# Mutating a minibinder against a UspA domain-containing protein

The target is a UspA domain-containing protein from Alphaproteobacteria: MYKNILIPVALDKEHDTQASFKAARQLADADAVFTVVHVQEPIPAYVGSQIPSEVLAHTRHEILENLHKTASEISDAKVQLISGHAGRAIVDFANQSDADCIVLASHKPGFEDIFLGSTANRVVHHAKCSVHVIR

The starting design is an 86-residue minibinder: SAEDDYYLFKFMVALVHVLQSVESKEDDKEKMFRLLDEMDKAIKKVKEKKNRAKIKKLLEKLIDFLRDIGNPYLEDVEELYKKHFQ

Modelled complex:
Amino acid sequence: MYKNILIPVALDKEHDTQASFKAARQLADADAVFTVVHVQEPIPAYVGSQIPSEVLAHTRHEILENLHKTASEISDAKVQLISGHAGRAIVDFANQSDADCIVLASHKPGFEDIFLGSTANRVVHHAKCSVHVIR
Amino acid sequence: SAEDDYYLFKFMVALVHVLQSVESKEDDKEKMFRLLDEMDKAIKKVKEKKNRAKIKKLLEKLIDFLRDIGNPYLEDVEELYKKHFQ
């Protein structure tokens, strides 16, 4: 079905991540490449300039370790930590990497399943490839 | 002291996560309150005057930022500040 599948993950939504991995495996051709990606939001310079570089490096390392651990749950996936605002960064990366499918989870507990999160909404509206949204 | 340095470091890590969460378009109330609780716990452990002054200054900058953007967690951060530095 698809050969180059991008799987954005939030790292603190384990149930959503498992659903995304299951869907991605079922949508994949036998030789498909998976890329598990996390978007790290920028911090405002006004406060960020007061934060030591070793704190920032630790935070990035911590996120990258969690991303590798998460990605290990879907075999042989590539791992990518990207910077920017989530919806735009995902679309830009999908275009740059020639992804043919993006698999997103967008569950909103306590609401009917008719609402999309802002990230999923932006990706659906702007992606040039197929988008599979898990509710 | 080593204990002070450790908890100052933990406070700053939580601060980075708060700032990234604020910049996100996705509001995660549970995550935000967990991060503010982590900040509260770390501040309780920092004893040295110099390090407490750094935390005070960082919280003041966070408050200014949240006020400028109209963030819904402004009052929660102000309560944290008043608890420790009023």
């Amino acid at each position: 079905m698809y050969k180059n599948i991008l799987i954005p993950v939030a790292l603190d939504k384990e149930h959503d991540t498992q659903a995304s991995f299951k869907a991605a495996r079922q949508l994949a051709d036998a030789d498909a490449v998976f890329t598990v990606v996390h978007v790290q939001e920028p911090i405002p310079a006004y406060v960020g300039s007061q934060i030591p570089s070793e704190v920032l490096a630790h935070t990035r390392h911590e996120i990258l370790e969690n991303l590798h651990k998460t990605a290990s749950e879907i075999s042989d996936a590539k791992v990518q930590l990207i910077s920017g605002h989530a919806g735009r960064a995902i679309v830009d990366f999908a275009n740059q990497s020639d992804a043919d499918c993006i698999v997103l989870a967008s569950h909103k507990p306590g609401f009917e399943d008719i609402f999309l999160g802002s990230t999923a909404n932006r990706v659906v509206h702007h992606a040039k490839c197929s988008v599979h949204v898990i509710r | 002291s080593a204990e002070d340095d450790y908890y100052l470091f933990k406070f700053m890590v939580a601060l980075v996560h708060v700032l990234q969460s604020v910049e996100s378009k996705e509001d995660d109330k549970e995550k935000m309150f967990r991060l503010l609780d982590e900040m509260d716990k770390a501040i309780k452990k920092v004893k040295e005057k110099k390090n407490r002054a750094k935390i005070k200054k960082l919280l003041e900058k966070l408050i200014d930022f949240l006020r400028d953007i109209g963030n819904p967690y402004l009052e929660d951060v102000e309560e944290l500040y008043k608890k420790h530095f009023q």

The site centres on a stretch of loops and helices from target Glu41 to Glu62. It offers nonpolar side chains such as Ile43, Val47, Ile51, Val55 and Leu56, with polar ones among them. The binder lays helix 1 along this stretch, while helix 3 meets target Pro44, Tyr46 and Gln50. The loop after binder helix 1 reaches target Asp12, Lys13, Ser118 and Thr119.

All the structures and binding outcomes here come from a prediction model, and none has been measured. Mutations are always in the binder, and each mutant is built on and compared with the baseline, meaning the best design so far.

## Phe9Tyr/Phe65Tyr

Phe9 in helix 1 rests against target Val55 and His58, and Phe65 in helix 3 against target Pro44. Predicted affinity after Phe9Tyr/Phe65Tyr is sharply reduced, so the starting design remains the baseline.

The model cannot place this mutant reliably. Each tyrosine adds a hydroxyl that may be costly to bury without a partner, but either mutation, or both, could be responsible.

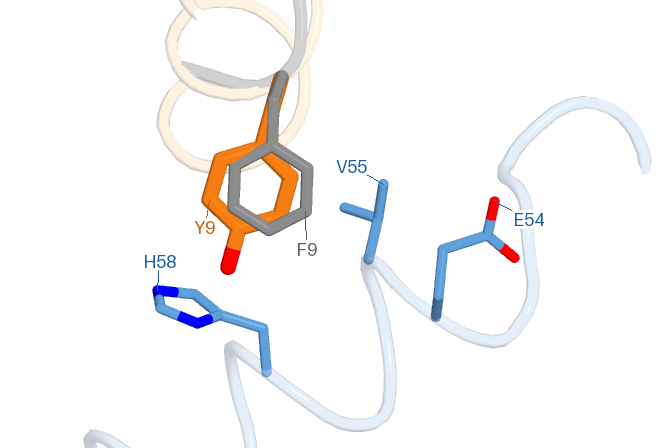
Phe9Tyr, overlaid on the earlier pose, with the old side chain in gray, the new one in orange and target Glu54, Val55 and His58 in blue. Dashes in these pictures mark polar contacts in a single prediction; some don't hold up in repeat predictions, and the text doesn't count them.

## Val13Ser

Val13, one turn along from binder Phe9, contacts target His58. Carrying Val13Ser, the binder is predicted to bind about as well as the baseline, which stays.

Serine only grazes target Val55, His58 and Thr59. Since a small polar residue can stand in, the valine's packing probably contributes little.

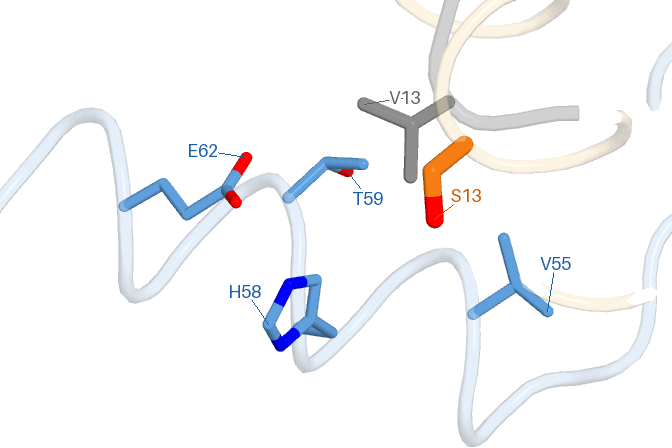
Val13Ser beside target Val55, His58, Thr59 and Glu62.

## Leu58His

Leu58 in helix 3 lies against target Gln50. Given Leu58His, the model expects much weaker binding, and leucine is kept.

No dependable pose emerges. Histidine is flatter and more polar than leucine, and may fit poorly where helix 3 meets the target.

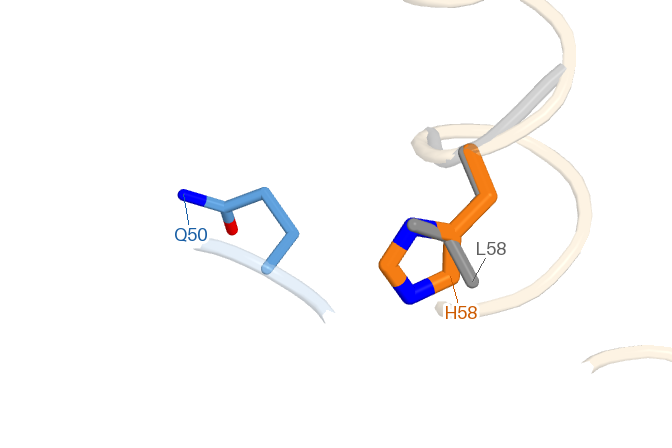
Leu58His near target Gln50, with the mutant overlaid on the earlier pose.

## Leu19Lys

Leu19 in helix 1 sits among target Ile43, Pro44 and Val47. After Leu19Lys, computed affinity falls steeply, and the mutation is dropped.

The model finds no convincing placement. The leucine's partners are all nonpolar, so the likely problem is a charge that must shed water with nothing to pair with.

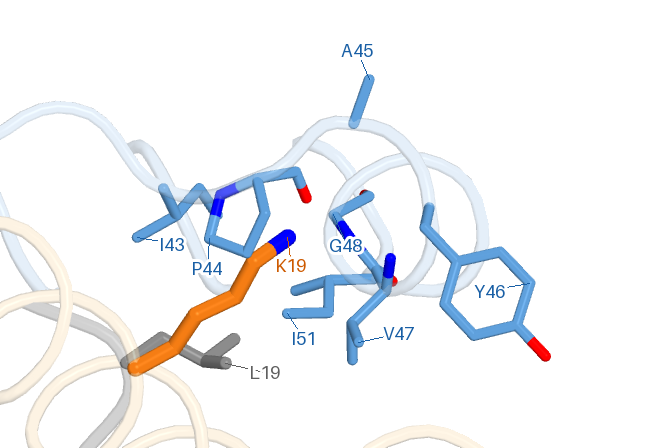
Leu19Lys superimposed on the earlier pose, near target Ile43, Pro44, Val47 and Ile51.

## Lys61Leu

Lys61 in helix 3 leans on target Tyr46 and Gln50. With Lys61Leu, the binder improves in predicted binding and becomes the baseline.

Leucine contacts target Val47 and Gln50, and binder Phe65 now reaches target Tyr46. A nonpolar side chain plausibly suits the surface around Val47 better than a charged one. The gain comes despite losses elsewhere: binder Leu15 leaves target Ile51, binder Leu58 leaves target Gln50, and binder Asp64 loses its hydrogen bond to target Tyr46.

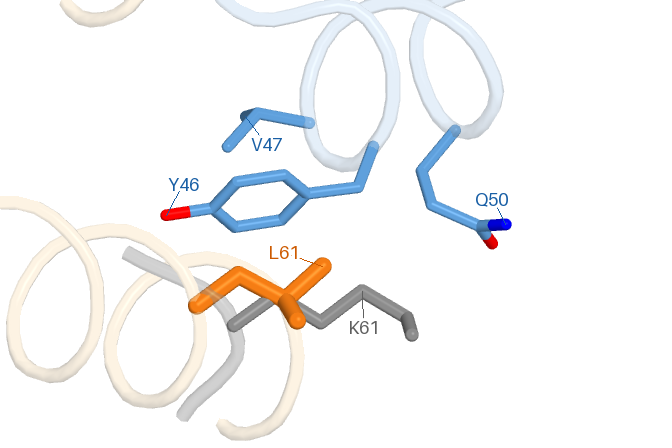
Lys61Leu with target Tyr46, Val47 and Gln50.

## Val16Ala

Val16, midway along helix 1, nestles against target Ile51, Leu56 and Thr59. Given Val16Ala, the model expects greatly diminished binding, so valine stays.

The complex is too uncertain to read contacts from. Trimming valine to alanine probably leaves a gap in the middle of the hydrophobic interface.

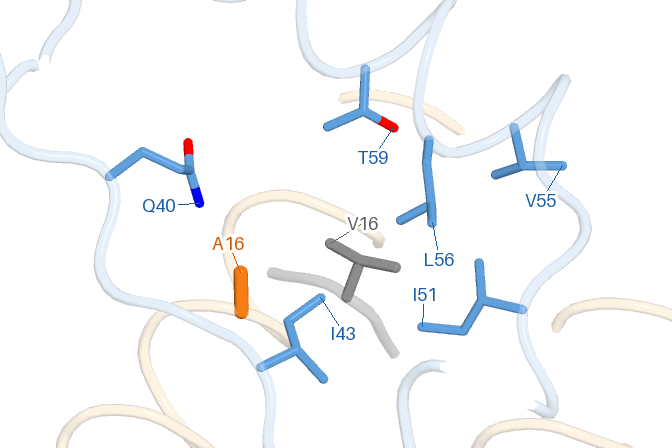
Val16Ala amid target Ile43, Ile51, Val55, Leu56 and Thr59.

## Asp28Gln

Asp28, in the loop after helix 1, forms a salt bridge with target Lys13 but also sits near the like charge of target Asp12. Predicted affinity after Asp28Gln is improved, and the mutation joins Lys61Leu in the baseline.

Glutamine makes no consistent contact with the target, which suggests that relieving the repulsion is worth more than the salt bridge. Other contacts shift too. Binder Gln20 hydrogen-bonds to target Gln40, and binder Leu58 returns to target Gln50. Binder Leu19 loses target Pro44, and binder Glu23 comes near target Glu41.

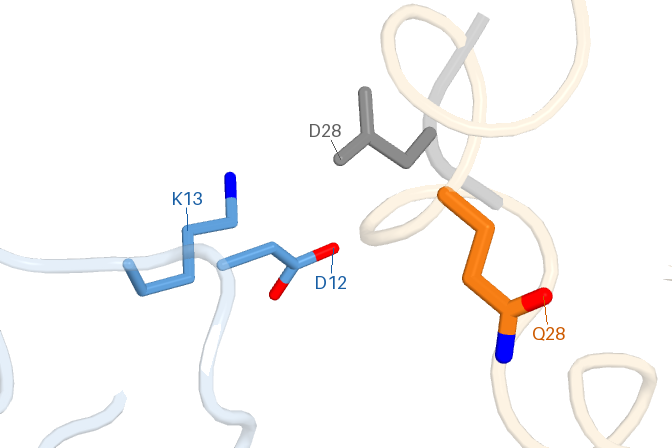
Asp28Gln with target Asp12 and Lys13.

## Asp64Asn

Asp64 in helix 3 now only brushes target Tyr46. Carrying Asp64Asn, the binder is essentially unchanged in modelled binding, and the baseline holds.

Asparagine makes the same marginal contact, so the charge here seems to matter little. Binder Glu26 gains a hydrogen bond to the backbone of target Thr119, without evident benefit.

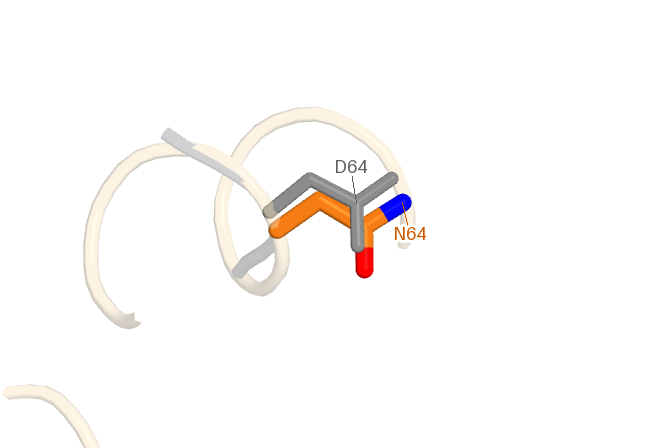
Asp64Asn, with no target residue close enough to draw.

## Ser24Asn

Ser24, at the end of helix 1, is just within reach of target Ser118. For Ser24Asn, the model expects much the same binding, so the baseline keeps serine.

Asparagine skims target Glu41 instead. In this background its amide apparently finds no steady hydrogen-bond partner.

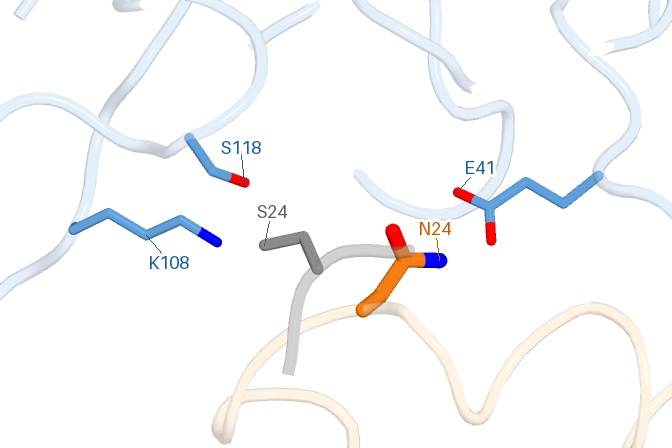
Ser24Asn with target Glu41, Lys108 and Ser118.

## Leu61Pro

Leu61 in helix 3 covers target Val47 and Gln50. Computed affinity after Leu61Pro is reduced, and leucine is retained.

Proline makes only glancing contact with target Tyr46, Val47 and Gln50. Binder Lys54 loses a hydrogen bond to the backbone of target Gln50, and binder Glu23 stops packing against target Glu41. Proline's shorter reach and its tendency to distort helices could both contribute.

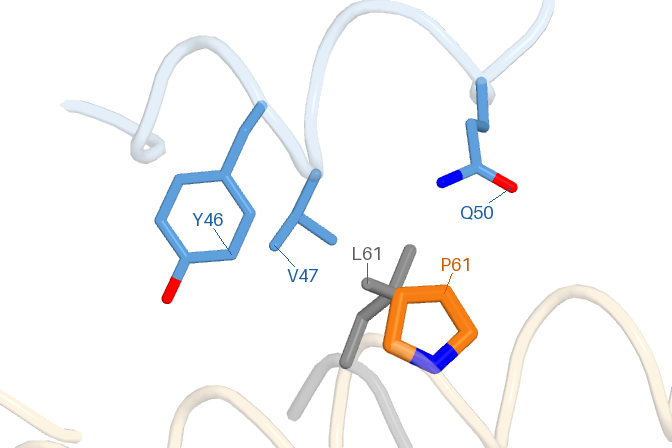
Leu61Pro facing target Tyr46, Val47 and Gln50.

## Glu23Arg

Glu23, late in helix 1, lies against target Glu41, bringing negative charges together. With Glu23Arg, predicted binding is level with the baseline, which stays.

Arginine also rests against Glu41, though without a salt bridge, and binder Lys25 picks up target Ser118. The contacts do not explain why reversing the charge brings no benefit.

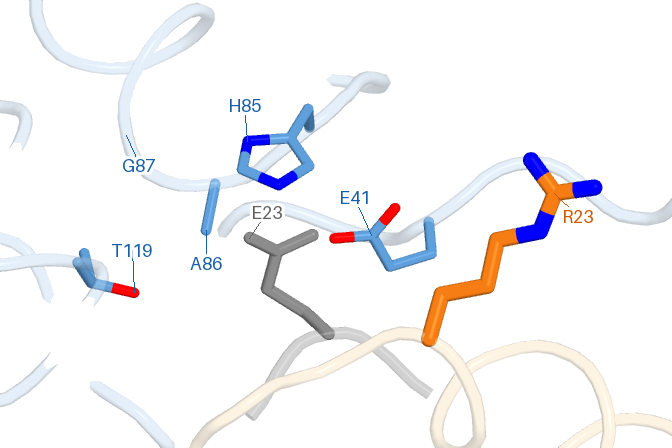
Glu23Arg near target Glu41, His85 and Thr119.

## Glu23Phe

Here the same glutamate beside target Glu41 gives way to an aromatic ring. Given Glu23Phe, the model expects binding to be about unaltered, and the mutation is not kept.

Phenylalanine preserves the packing against Glu41. As with arginine, removing the like charge does not appear to be enough.

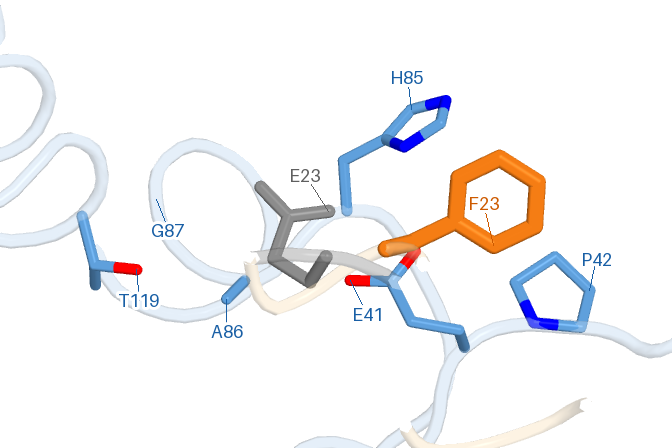
Glu23Phe near target Glu41, Pro42 and His85.

## His17Lys

His17 in helix 1 touches target Thr59 and Ile63 and hydrogen-bonds to target Glu62. Predicted affinity after His17Lys is roughly unchanged, so histidine remains.

Lysine forms a salt bridge with Glu62 but gives up the ring's packing. The two effects may simply cancel.

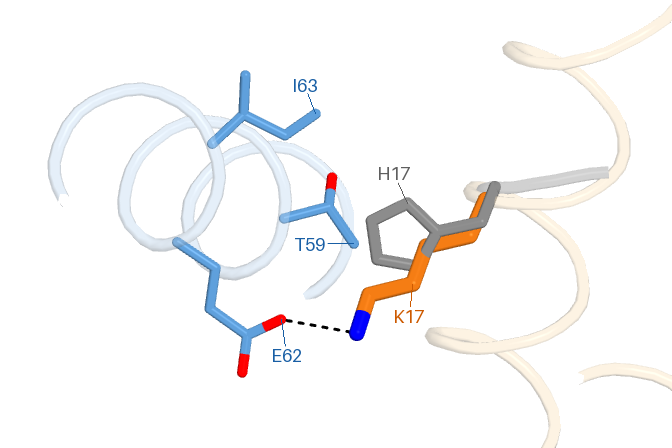
His17Lys with target Thr59, Glu62 and Ile63.

## Leu58Asn

In this baseline, Leu58 of helix 3 rests on target Gln50. Carrying Leu58Asn, the binder is severely impaired in predicted binding, and the mutant is set aside.

Asparagine has no lasting contact with the target, and the pose shifts. Over on helix 1, binder Val13, Val16 and His17 lose target Thr59, Leu56 and Ile63, respectively. The leucine's nonpolar bulk may therefore help position the whole binding face.

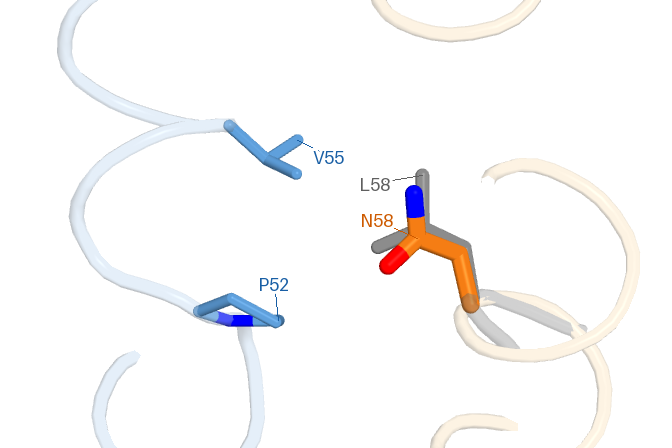
Leu58Asn with target Pro52 and Val55, the old binder overlaid on the new pose.

## Leu58His on the Lys61Leu/Asp28Gln baseline

Histidine again replaces the leucine next to target Gln50, now in a different background. Given Leu58His, the model expects diminished binding, so leucine stays.

The penalty is milder than in the starting design. Histidine hydrogen-bonds to the backbone of target Gln50 while binder Lys54 loses its bond there, and binder Lys57 gains one to the same glutamine. Binder Met12 also moves from target Pro52 to Ile51. The added polar contacts seem a poor substitute for leucine's fit.

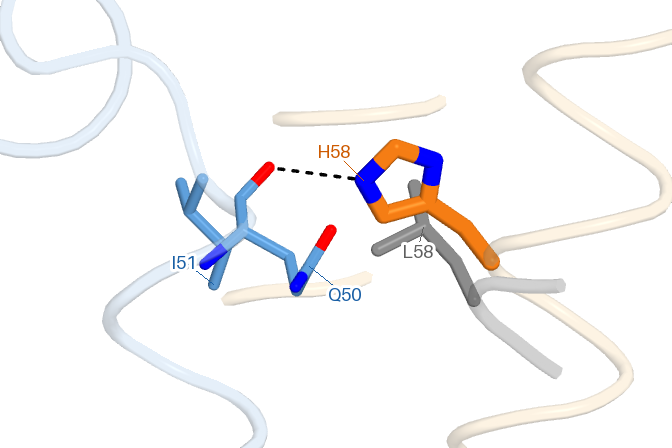
Leu58His beside target Gln50 and Ile51.

## Met12Gln

Met12 in helix 1 lies across target Pro52 and Val55. Modelled affinity after Met12Gln is about the same, and the baseline stands.

Glutamine keeps both partners, probably because it has a similar length and flexibility. Changes elsewhere, including a new salt bridge from binder Glu26 to target Lys13 and lost packing between binder Val16 and target Leu56, have no clear net effect.

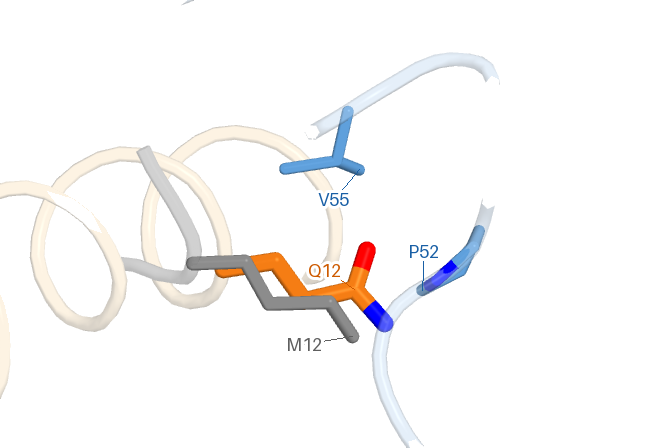
Met12Gln against target Pro52 and Val55.

## Glu23Trp/Asp64Val

Glu23 in helix 1 abuts target Glu41, while Asp64 in helix 3 hardly reaches target Tyr46. With Glu23Trp/Asp64Val, the binder is predicted to be on a par with the baseline, and neither mutation is carried forward.

Tryptophan contacts target Glu41 and His85 and hydrogen-bonds to the backbone of target Pro42. Valine remains at the fringe of Tyr46. The extra contacts may be too peripheral to help, though opposing effects of the two mutations cannot be excluded.

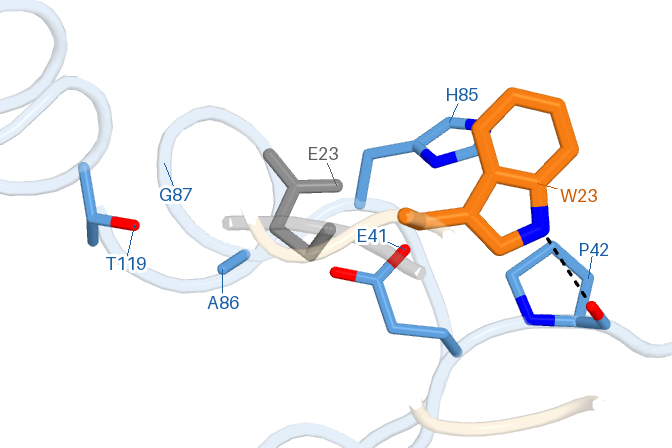
Glu23Trp with target Glu41, Pro42 and His85.

## Glu23Val/Ser24Asn

These neighbours end helix 1, with Glu23 against target Glu41 and Ser24 faintly touching target Ser118. Given Glu23Val/Ser24Asn, the model expects improved binding, and this mutant becomes the baseline.

Valine sits against target Glu41 and Ile43. Asparagine hydrogen-bonds to target His38 and Gln40 and to the backbone of target Val39 and Glu41. Binder Leu58 loses its contact with target Gln50.

Ser24Asn alone makes little difference, and Glu23Val is untested alone, so the credit goes to the pair. Perhaps the compact valine lets the helix end settle where the amide, both a donor and an acceptor, can reach the target strand.

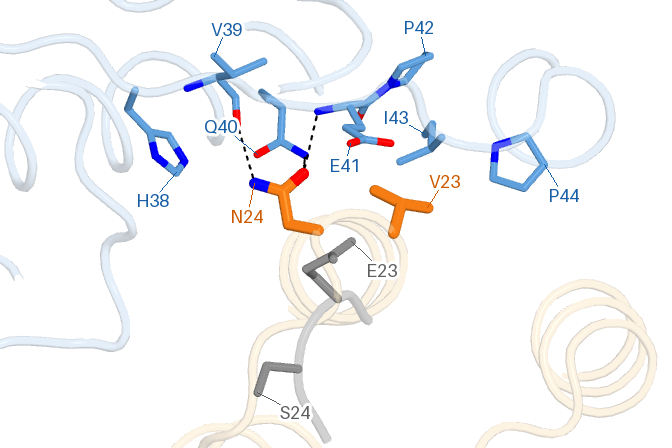
Glu23Val/Ser24Asn along target His38 to Pro44, with the old binder overlaid on the new pose.

## Gln20Tyr

Gln20 in helix 1 now leans on target Gln40. Predicted affinity after Gln20Tyr is effectively unchanged, so glutamine is kept.

Tyrosine retains that contact and extends to target Ile43, Thr59 and Ile63, while binder Leu58 regains target Gln50. There seems to be room for a ring, but the contacts leave the lack of gain unexplained.

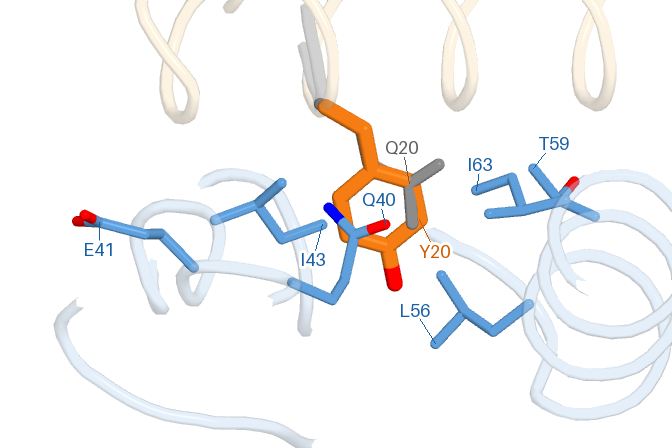
Gln20Tyr among target Gln40, Ile43, Thr59 and Ile63.

## The resulting design and what the target wants

The best design overall carries Glu23Val/Ser24Asn/Asp28Gln/Lys61Leu. It is predicted to bind far better than the start, with a confidently modelled interface.

Its sequence is: SAEDDYYLFKFMVALVHVLQSVVNKEDQKEKMFRLLDEMDKAIKKVKEKKNRAKIKKLLELLIDFLRDIGNPYLEDVEELYKKHFQ

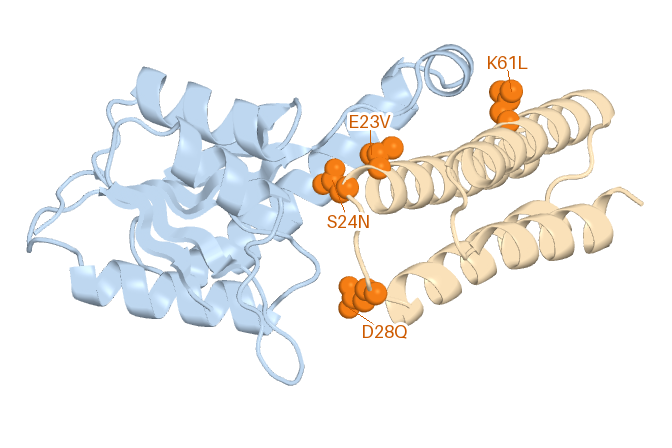
The final complex, with the target in pale blue, the binder in pale orange and the side chains that differ from the start as orange spheres.

The predictions favor a nonpolar core on binder helix 1, with Val16 against target Ile51, Leu56 and Thr59, and Leu19 against target Ile43 and Val47. On binder helix 3 they favor leucine at 61, facing target Val47 and Gln50, and at 58, even though that residue's direct contact comes and goes. Binder Phe9 and Phe65 are best kept, with the caveat that they are only tested together.

Toward the edge, the model prefers binder Val23 paired with Asn24, which hydrogen-bonds along target His38 to Glu41. It also prefers neutral glutamine to aspartate at binder position 28, near target Asp12. Binder positions 12, 13, 17, 20 and 64 accept the substitutions tried, with no clear gain.

The changes to avoid, by these predictions, are shrinking binder Val16, putting a charge at 19, making 58 polar, placing proline at 61, and turning Phe9 and Phe65 into tyrosines together.